Design review of an antibody Fv against a STAS/SEC14 domain-containing protein

The target was a STAS/SEC14 domain-containing protein from Hymenobacteraceae.

Target sequence: MIERDLLESQLQLTYRKDLDVLFLRWFKVPDSEGLRQGYMKALELAEEVGGSYWMFDLRSRGKVSEQDETWLLEEYFPMVEERLGQQNYFANLVMPSHYNYIEDSFGFEYLINLGKLTQLAVFTSEQEAVAWLLKSRADR

Starting Fv, numbered sequentially along each chain: VH: EVQLVQSGAEVKKPGSSVKVSCKASGYTGKFYFIHWVRQAPGQGLEWIGEILPFNDVTNYNQKFKDRATLTVDKSTSTAYMELSSLRSEDTAVYYCARSVGPIFGPNAFGIWGQGTLVTVSS VL: DIQMTQSPSSVSASVGDRVTITCKASQGIRDNLAWYQQKPGKSPKLLIYAGNNLHSGVPSRFSDSGSGTDFTLTISSLQPEDFATYFCQQARRRPYTFGGGTKVEIK

Predicted structure:
Amino acid sequence: MIERDLLESQLQLTYRKDLDVLFLRWFKVPDSEGLRQGYMKALELAEEVGGSYWMFDLRSRGKVSEQDETWLLEEYFPMVEERLGQQNYFANLVMPSHYNYIEDSFGFEYLINLGKLTQLAVFTSEQEAVAWLLKSRADR
Amino acid sequence: EVQLVQSGAEVKKPGSSVKVSCKASGYTGKFYFIHWVRQAPGQGLEWIGEILPFNDVTNYNQKFKDRATLTVDKSTSTAYMELSSLRSEDTAVYYCARSVGPIFGPNAFGIWGQGTLVTVSS
Amino acid sequence: DIQMTQSPSSVSASVGDRVTITCKASQGIRDNLAWYQQKPGKSPKLLIYAGNNLHSGVPSRFSDSGSGTDFTLTISSLQPEDFATYFCQQARRRPYTFGGGTKVEIK
């Protein structure tokens, strides 16, 4: 197990070798600089371990600004595809109110195959999020 | 700032087709839905459908599903709405609009084109 | 489809008056309601969305209340530039649908 605490990002990175899952757990909402730095450090760790299965624990972070969401969609996830060069699976663990917000906006059907090498899914149960990642790996 | 600039007014005969363009000037954001809405003279607003430029996913109002086609040319940042088998009741101002936020953001129509009058007359 | 019933169809009011416009959804839509202003010959302009979120540049005299099925747009002190038609719109389920509109006329 590899663990890194990123205080400026309000983020703990954990790689569990037994699951082959990279966990990003936020303790509270960071500012934009801290948020983006945390995502970049997570990509560095993913490169180091050859990781493809990500669990984002967003329950204490919540929704991000429009500007940061745009950066994630248009810059970060394409960078992950380019630098890792392999299919990646991102389970997003959110509070029920955040889940309803996403469902009420555009729904979930657009998240599978978000990029050629990028699949996202949204959950309110950590057990279900991890199960989805393990099933995704088993089905490869 | 993003502006949506639509093609000019058109006069069409019944049974023909029309293709309205909607060009984004400035930042276009491929993860923002582009919506199409029409307004007949003196009438309210009617949603035709939406398209996501990133992957061309479309959703249509069932009323228009057999006649409307939404497309995007990402190289020119231009969305298109084609409506076929035109009837006189299709006479309306046609608007494109972009969502306020990207696919995880608010789903309201924050930026509107100036509108395109399509007149269908025999 | 979710039907949006808007009332009144028109209202005559004086500058400084409090104006209220109601919008009723045929099914629950949580807070997924938007309000638009449209002036003659112009495109609609977003005022309020997703609960009581005031869109950028919209004056604070505009507010929304309600949830579920019953919603109210309030203009707390009507100004000359508020002379327009107002539409509600639900964004809960496709097809997105609009109210019939309320024309606000200055006496």

All structures and outcomes here were computed, and none was confirmed by experiment.

The predicted effect of heavy-chain Pro106Trp/Asn107Met was a reduction in binding against the starting design, which served as the first reference. Trp106 rested against target Tyr101 and Met107 against target Phe106, but the hydrogen bonds from heavy-chain Asn107 and Gly105 to target Ser105 disappeared. The added hydrophobic contact in CDR-H3 apparently did not repay that loss, and both changes were dropped.

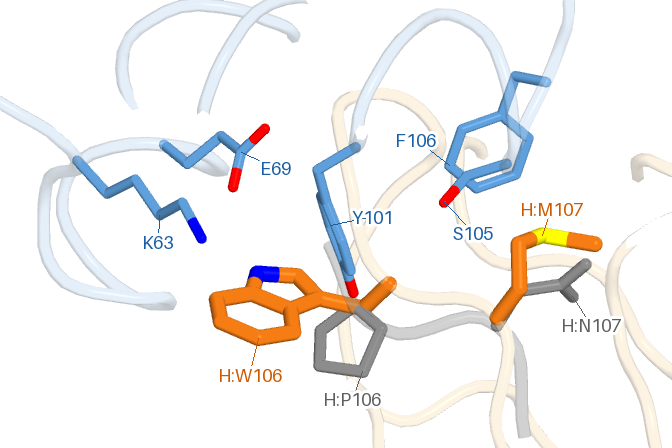
Heavy-chain Pro106Trp/Asn107Met near target Tyr101, Ser105 and Phe106, with old side chains gray, new ones orange and target residues blue. Only one of the repeated predictions is pictured each time, with dashes for its possible hydrogen bonds; the discussion ignores those that don't recur across predictions.

Carrying heavy-chain Val57Ile/Gly105Ser, the next mutant formed a stronger modelled interaction than the reference and replaced it. In CDR-H2, Ile57 lay against target Tyr110 as valine had. The new serine kept the backbone hydrogen bond to target Ser105 and bonded to target Glu69 through both backbone and hydroxyl. Satisfying that carboxylate plausibly explained the gain, although neither change was tested alone.

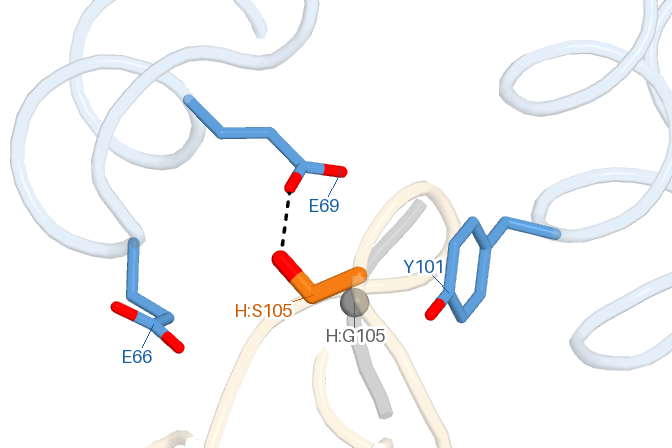
Heavy-chain Gly105Ser beside target Glu66, Glu69 and Tyr101.

Given heavy-chain Phe104Tyr, the mutant was expected to fall short of the reference in binding, and it was set aside. This CDR-H3 phenylalanine sat among target Glu69, Leu73, Ile102, Leu111 and Leu114. Tyrosine kept most of these contacts but lost Leu114, suggesting that the largely hydrophobic pocket accommodated a hydroxyl poorly.

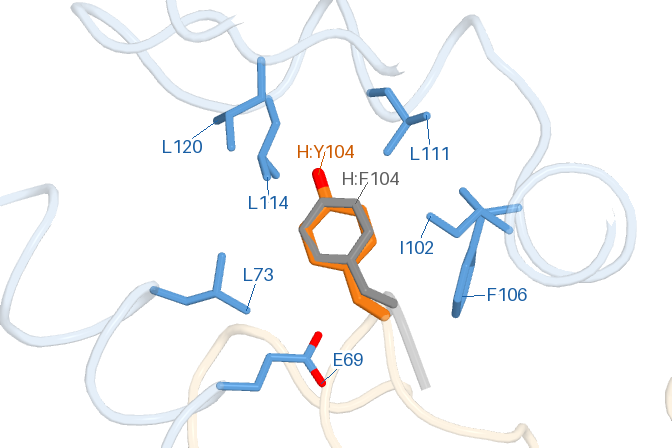
Heavy-chain Phe104Tyr among target Leu73, Ile102, Leu111 and Leu114.

Were heavy-chain Ile57Asn/Ser105Gly adopted, the target would be held more weakly, by prediction, so the reference stood. Asn57 still touched target Tyr110, whereas glycine gave up the serine's hydrogen bonds to target Glu69 and Ser105. This again pointed to the serine, though a more polar residue at heavy-chain position 57 may also have cost something.

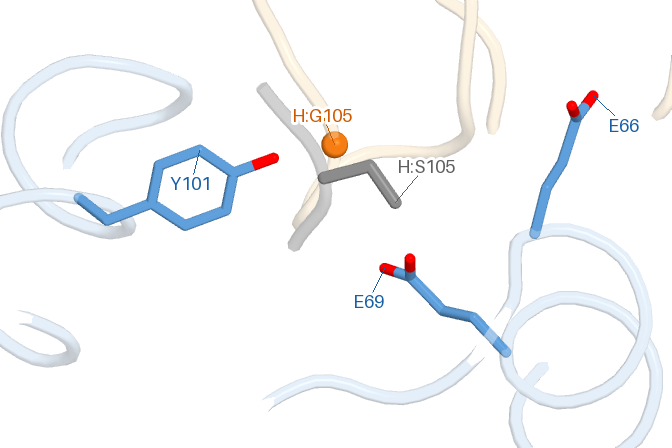
Heavy-chain Ser105Gly beside target Glu66, Glu69 and Tyr101.

Versus the reference, the heavy-chain Phe104Tyr/Asn107Tyr mutant was predicted to be a far weaker binder and was discarded. It could not be placed reliably on the target, leaving no new contacts to interpret. It combined the unfavorable pocket tyrosine with removal of an asparagine that had bonded to the backbone of target Ser105, and the two may have compounded.

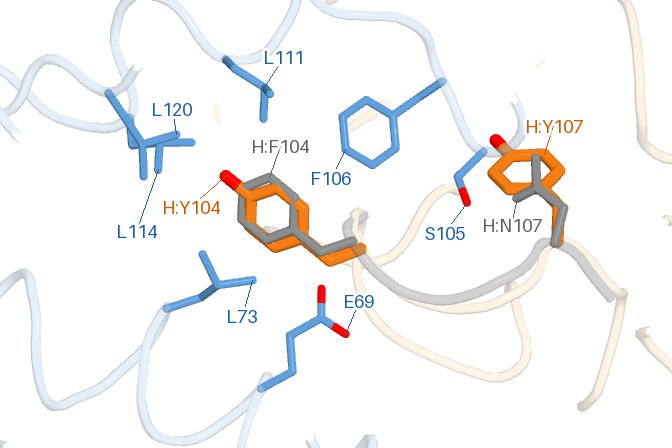
Heavy-chain Phe104Tyr/Asn107Tyr with target Leu73, Ser105, Phe106 and Leu111.

The computed effect of heavy-chain Pro102Thr/Phe104Arg was a large reduction in binding, and the reference was retained. Pro102 had lain against target Glu66, Glu69 and Thr70, while Phe104 filled the pocket. The mutant's position on the target was uncertain, but burying a charge among leucines would be costly, and removing proline could have loosened CDR-H3.

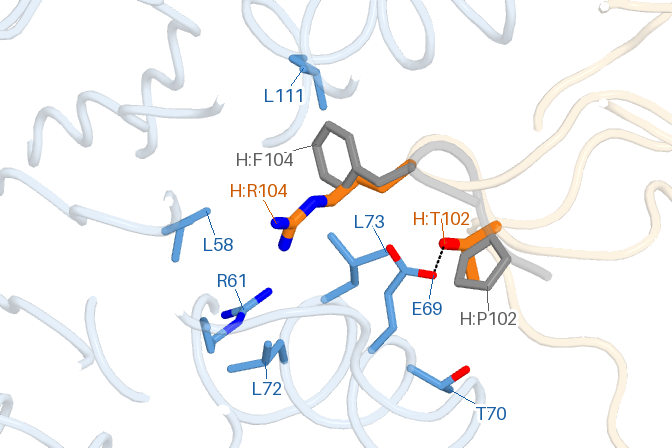
Heavy-chain Pro102Thr/Phe104Arg with target Glu69, Thr70, Leu73 and Leu111.

Carrying heavy-chain Tyr32Leu/light-chain Arg30Phe, the Fv formed a weaker predicted interaction than the reference, and neither change was kept. Leu32 in CDR-H1 could not replace the tyrosine's hydrogen bond to target Thr70. In CDR-L1, Phe30 touched target Ser97, where arginine had contacted target Asn100 and formed a salt bridge with Asp104. Light-chain Asn32 also lost its bond to that aspartate. New contacts elsewhere seemingly failed to offset these polar losses.

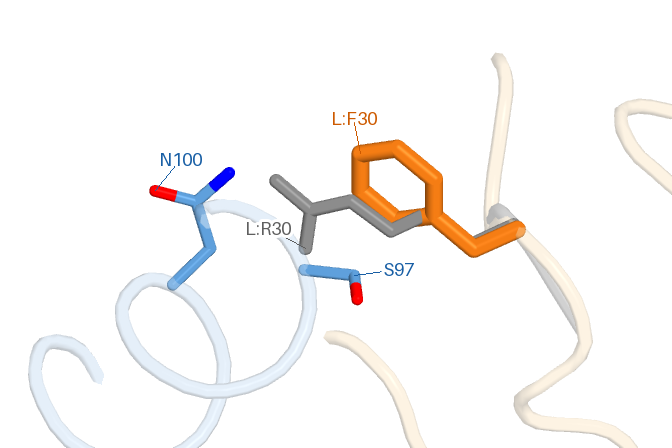
Light-chain Arg30Phe near target Ser97 and Asn100, with the old binder laid onto the new pose.

Given heavy-chain Val100Lys, the mutant was expected to bind better than the reference, and it took that role. Valine at this CDR-H3 position had only grazed target Glu66. Lysine lay along the glutamate and formed a salt bridge with it. Some neighboring contacts shifted too, but added reach and a complementary charge were the likeliest reasons this single change helped.

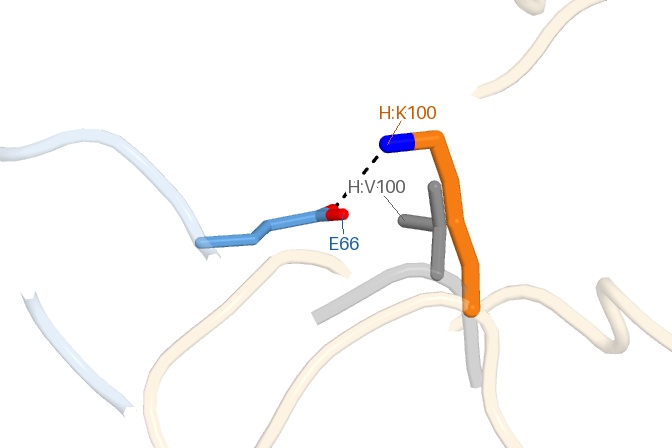
Heavy-chain Val100Lys beside target Glu66.

Were light-chain Asn32Arg adopted, the target was predicted to be held about as tightly as by the reference, so asparagine stayed. In CDR-L1, arginine exchanged a hydrogen bond to target Asp104 for a salt bridge and reached target Tyr101. Light-chain Arg30 and Arg92 had paired with that aspartate from the start, so further positive charge may have been redundant.

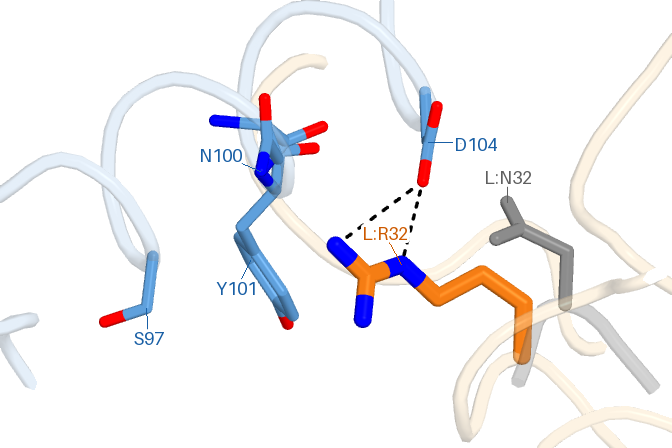
Light-chain Asn32Arg near target Asn100, Tyr101 and Asp104.

Versus the reference, the heavy-chain Tyr27Arg/Phe33Leu mutant was computed to be the stronger binder, and both CDR-H1 changes were carried forward. Arg27 made no lasting contact, giving up the tyrosine's hydrogen bond to target Glu74, while Leu33 touched target Phe106 and Tyr110 as phenylalanine had. Those contacts did not explain the gain. Nearby, however, the heavy-chain Phe31 backbone bonded to target Glu74, and heavy-chain Glu50 and Leu52 engaged target Tyr110, suggesting that the loops had settled into a better fit.

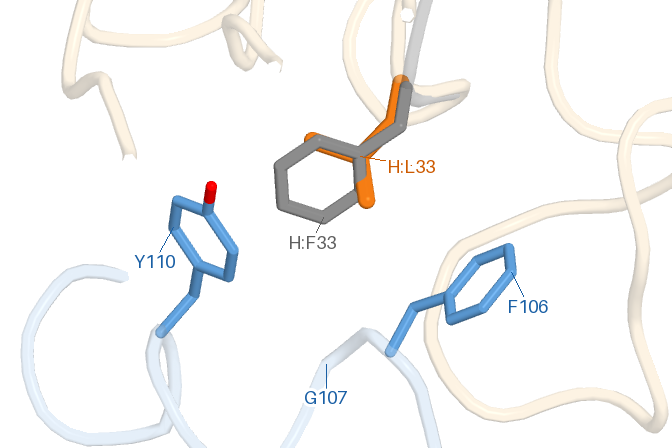
Heavy-chain Phe33Leu beside target Phe106, Gly107 and Tyr110.

The predicted effect of heavy-chain Phe104Tyr on this new reference was a large reduction in binding, and it was rejected. Tyrosine lost contact with target Gly107 and Leu114, along with a backbone hydrogen bond to target Tyr101. The backbones of heavy-chain Ile103 and Ser105 also released target Glu69. The extra hydroxyl appeared to disturb the surrounding loop as well as the pocket.

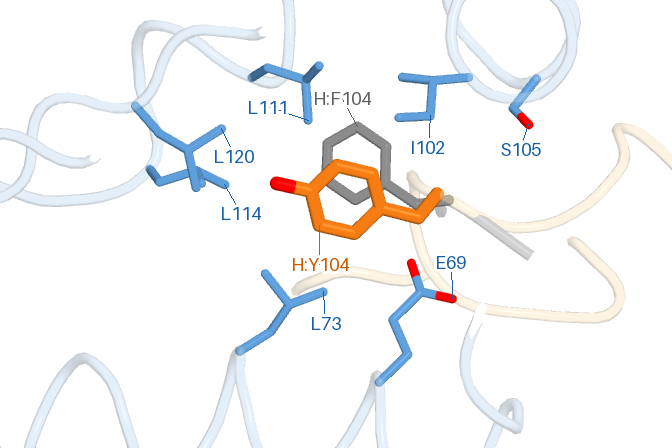
Heavy-chain Phe104Tyr among target Glu69, Leu73, Ile102, Leu111 and Leu114.

Carrying heavy-chain Ser105Tyr/light-chain Arg94Met, the Fv formed a weaker modelled interaction than the reference, which remained in place. Tyr105 reached target Glu66 and kept its backbone bond to target Glu69, but the side-chain bond was gone. In CDR-L3, methionine made no stable contact, whereas arginine had bonded to the backbone of target Phe106 and paired with target Glu109. Either loss of polar contact could have been responsible.

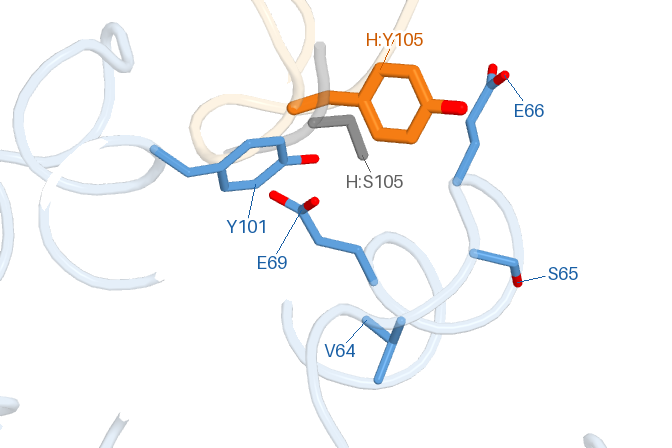
Heavy-chain Ser105Tyr near target Glu66, Glu69 and Tyr101.

Given heavy-chain Ile103Thr/Ser105Thr, the mutant was expected to fall far short of the reference in binding and went no further. Thr103 kept the backbone pairing with target Gly107 and bonded to target Ser105, but lost the hydrogen bonds to target Glu69 and Phe106. Thr105 scarcely reached target Glu69 despite retaining a hydroxyl. Its extra methyl may have spoiled the loop's fit, though the two changes were not separated.

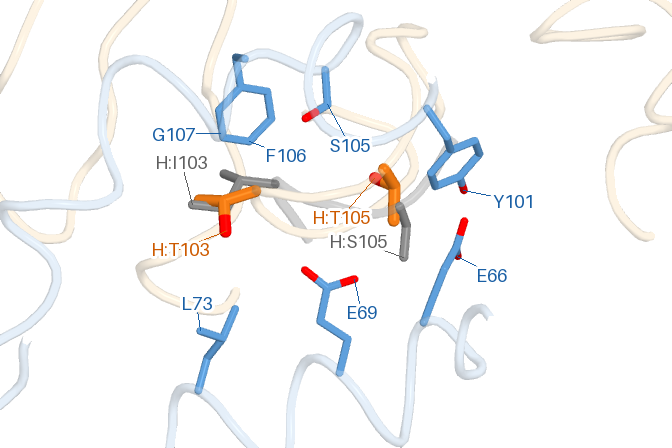
Heavy-chain Ile103Thr/Ser105Thr with target Glu69, Ser105, Phe106 and Gly107.

Were heavy-chain Lys100Val/Phe109Ile adopted, the predicted hold on the target would be far weaker, so the reference was kept. Valine removed the salt bridge to target Glu66, undoing a change that had helped on its own. Ile109 lost the phenylalanine's contact with target Phe106, and the backbone pairing of heavy-chain Ile103 with that residue also vanished, which probably added to the cost.

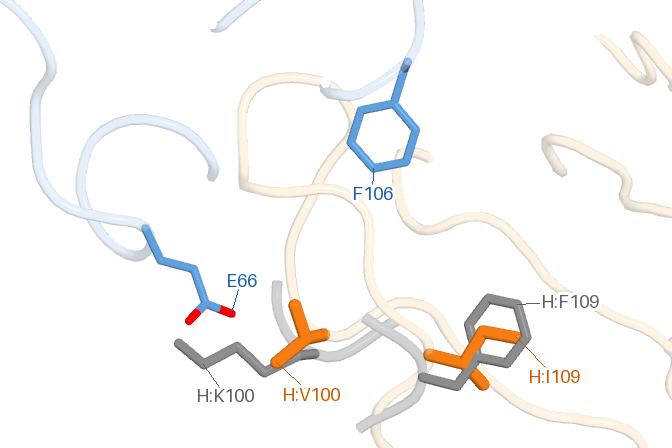
Heavy-chain Lys100Val/Phe109Ile with target Glu66 and Phe106.

The best design carried heavy-chain Tyr27Arg/Phe33Leu/Val57Ile/Val100Lys/Gly105Ser and an unchanged light chain. It was predicted to bind far better than the starting Fv, through a confidently modelled interface.

Final sequence: VH: EVQLVQSGAEVKKPGSSVKVSCKASGRTGKFYLIHWVRQAPGQGLEWIGEILPFNDITNYNQKFKDRATLTVDKSTSTAYMELSSLRSEDTAVYYCARSKGPIFSPNAFGIWGQGTLVTVSS VL: DIQMTQSPSSVSASVGDRVTITCKASQGIRDNLAWYQQKPGKSPKLLIYAGNNLHSGVPSRFSDSGSGTDFTLTISSLQPEDFATYFCQQARRRPYTFGGGTKVEIK

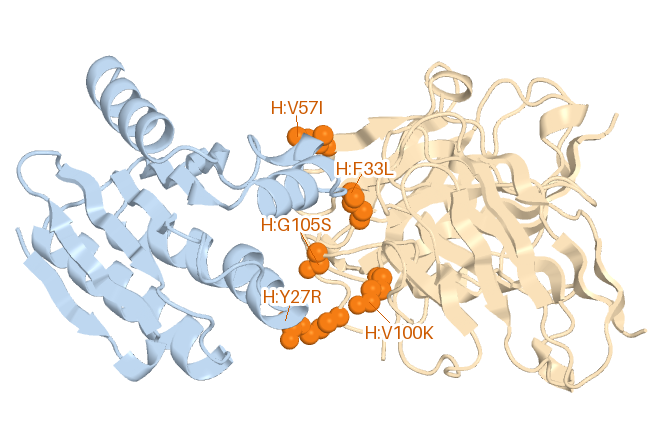
The whole final complex, with the target pale blue, the binder pale orange and side chains that differ from the start as orange spheres.

Overall, the predictions favored an interface centered on CDR-H3, with heavy-chain Phe104 in the hydrophobic pocket of target Leu73, Ile102, Leu111 and Leu114. The target's acidic helix was best met by a long, positive side chain at heavy-chain position 100 for Glu66 and a small hydrogen-bond donor, serine, at position 105 for Glu69. Around target Phe106 and Tyr110, the favored design had hydrophobic heavy-chain Leu33, Ile57 and Phe109, with Ile103 pairing backbone to backbone. Light-chain Arg30 and Arg92 matched target Asp104, and light-chain Arg94 matched target Glu109, though none of these supporting residues was changed alone.

The predictions disfavored tyrosine at heavy-chain position 104 in every setting tried. They also disfavored paired changes that put arginine there, replaced heavy-chain Ser105 or Asn107, or traded light-chain salt bridges for hydrophobic side chains. Another arginine beside target Asp104 offered no predicted benefit.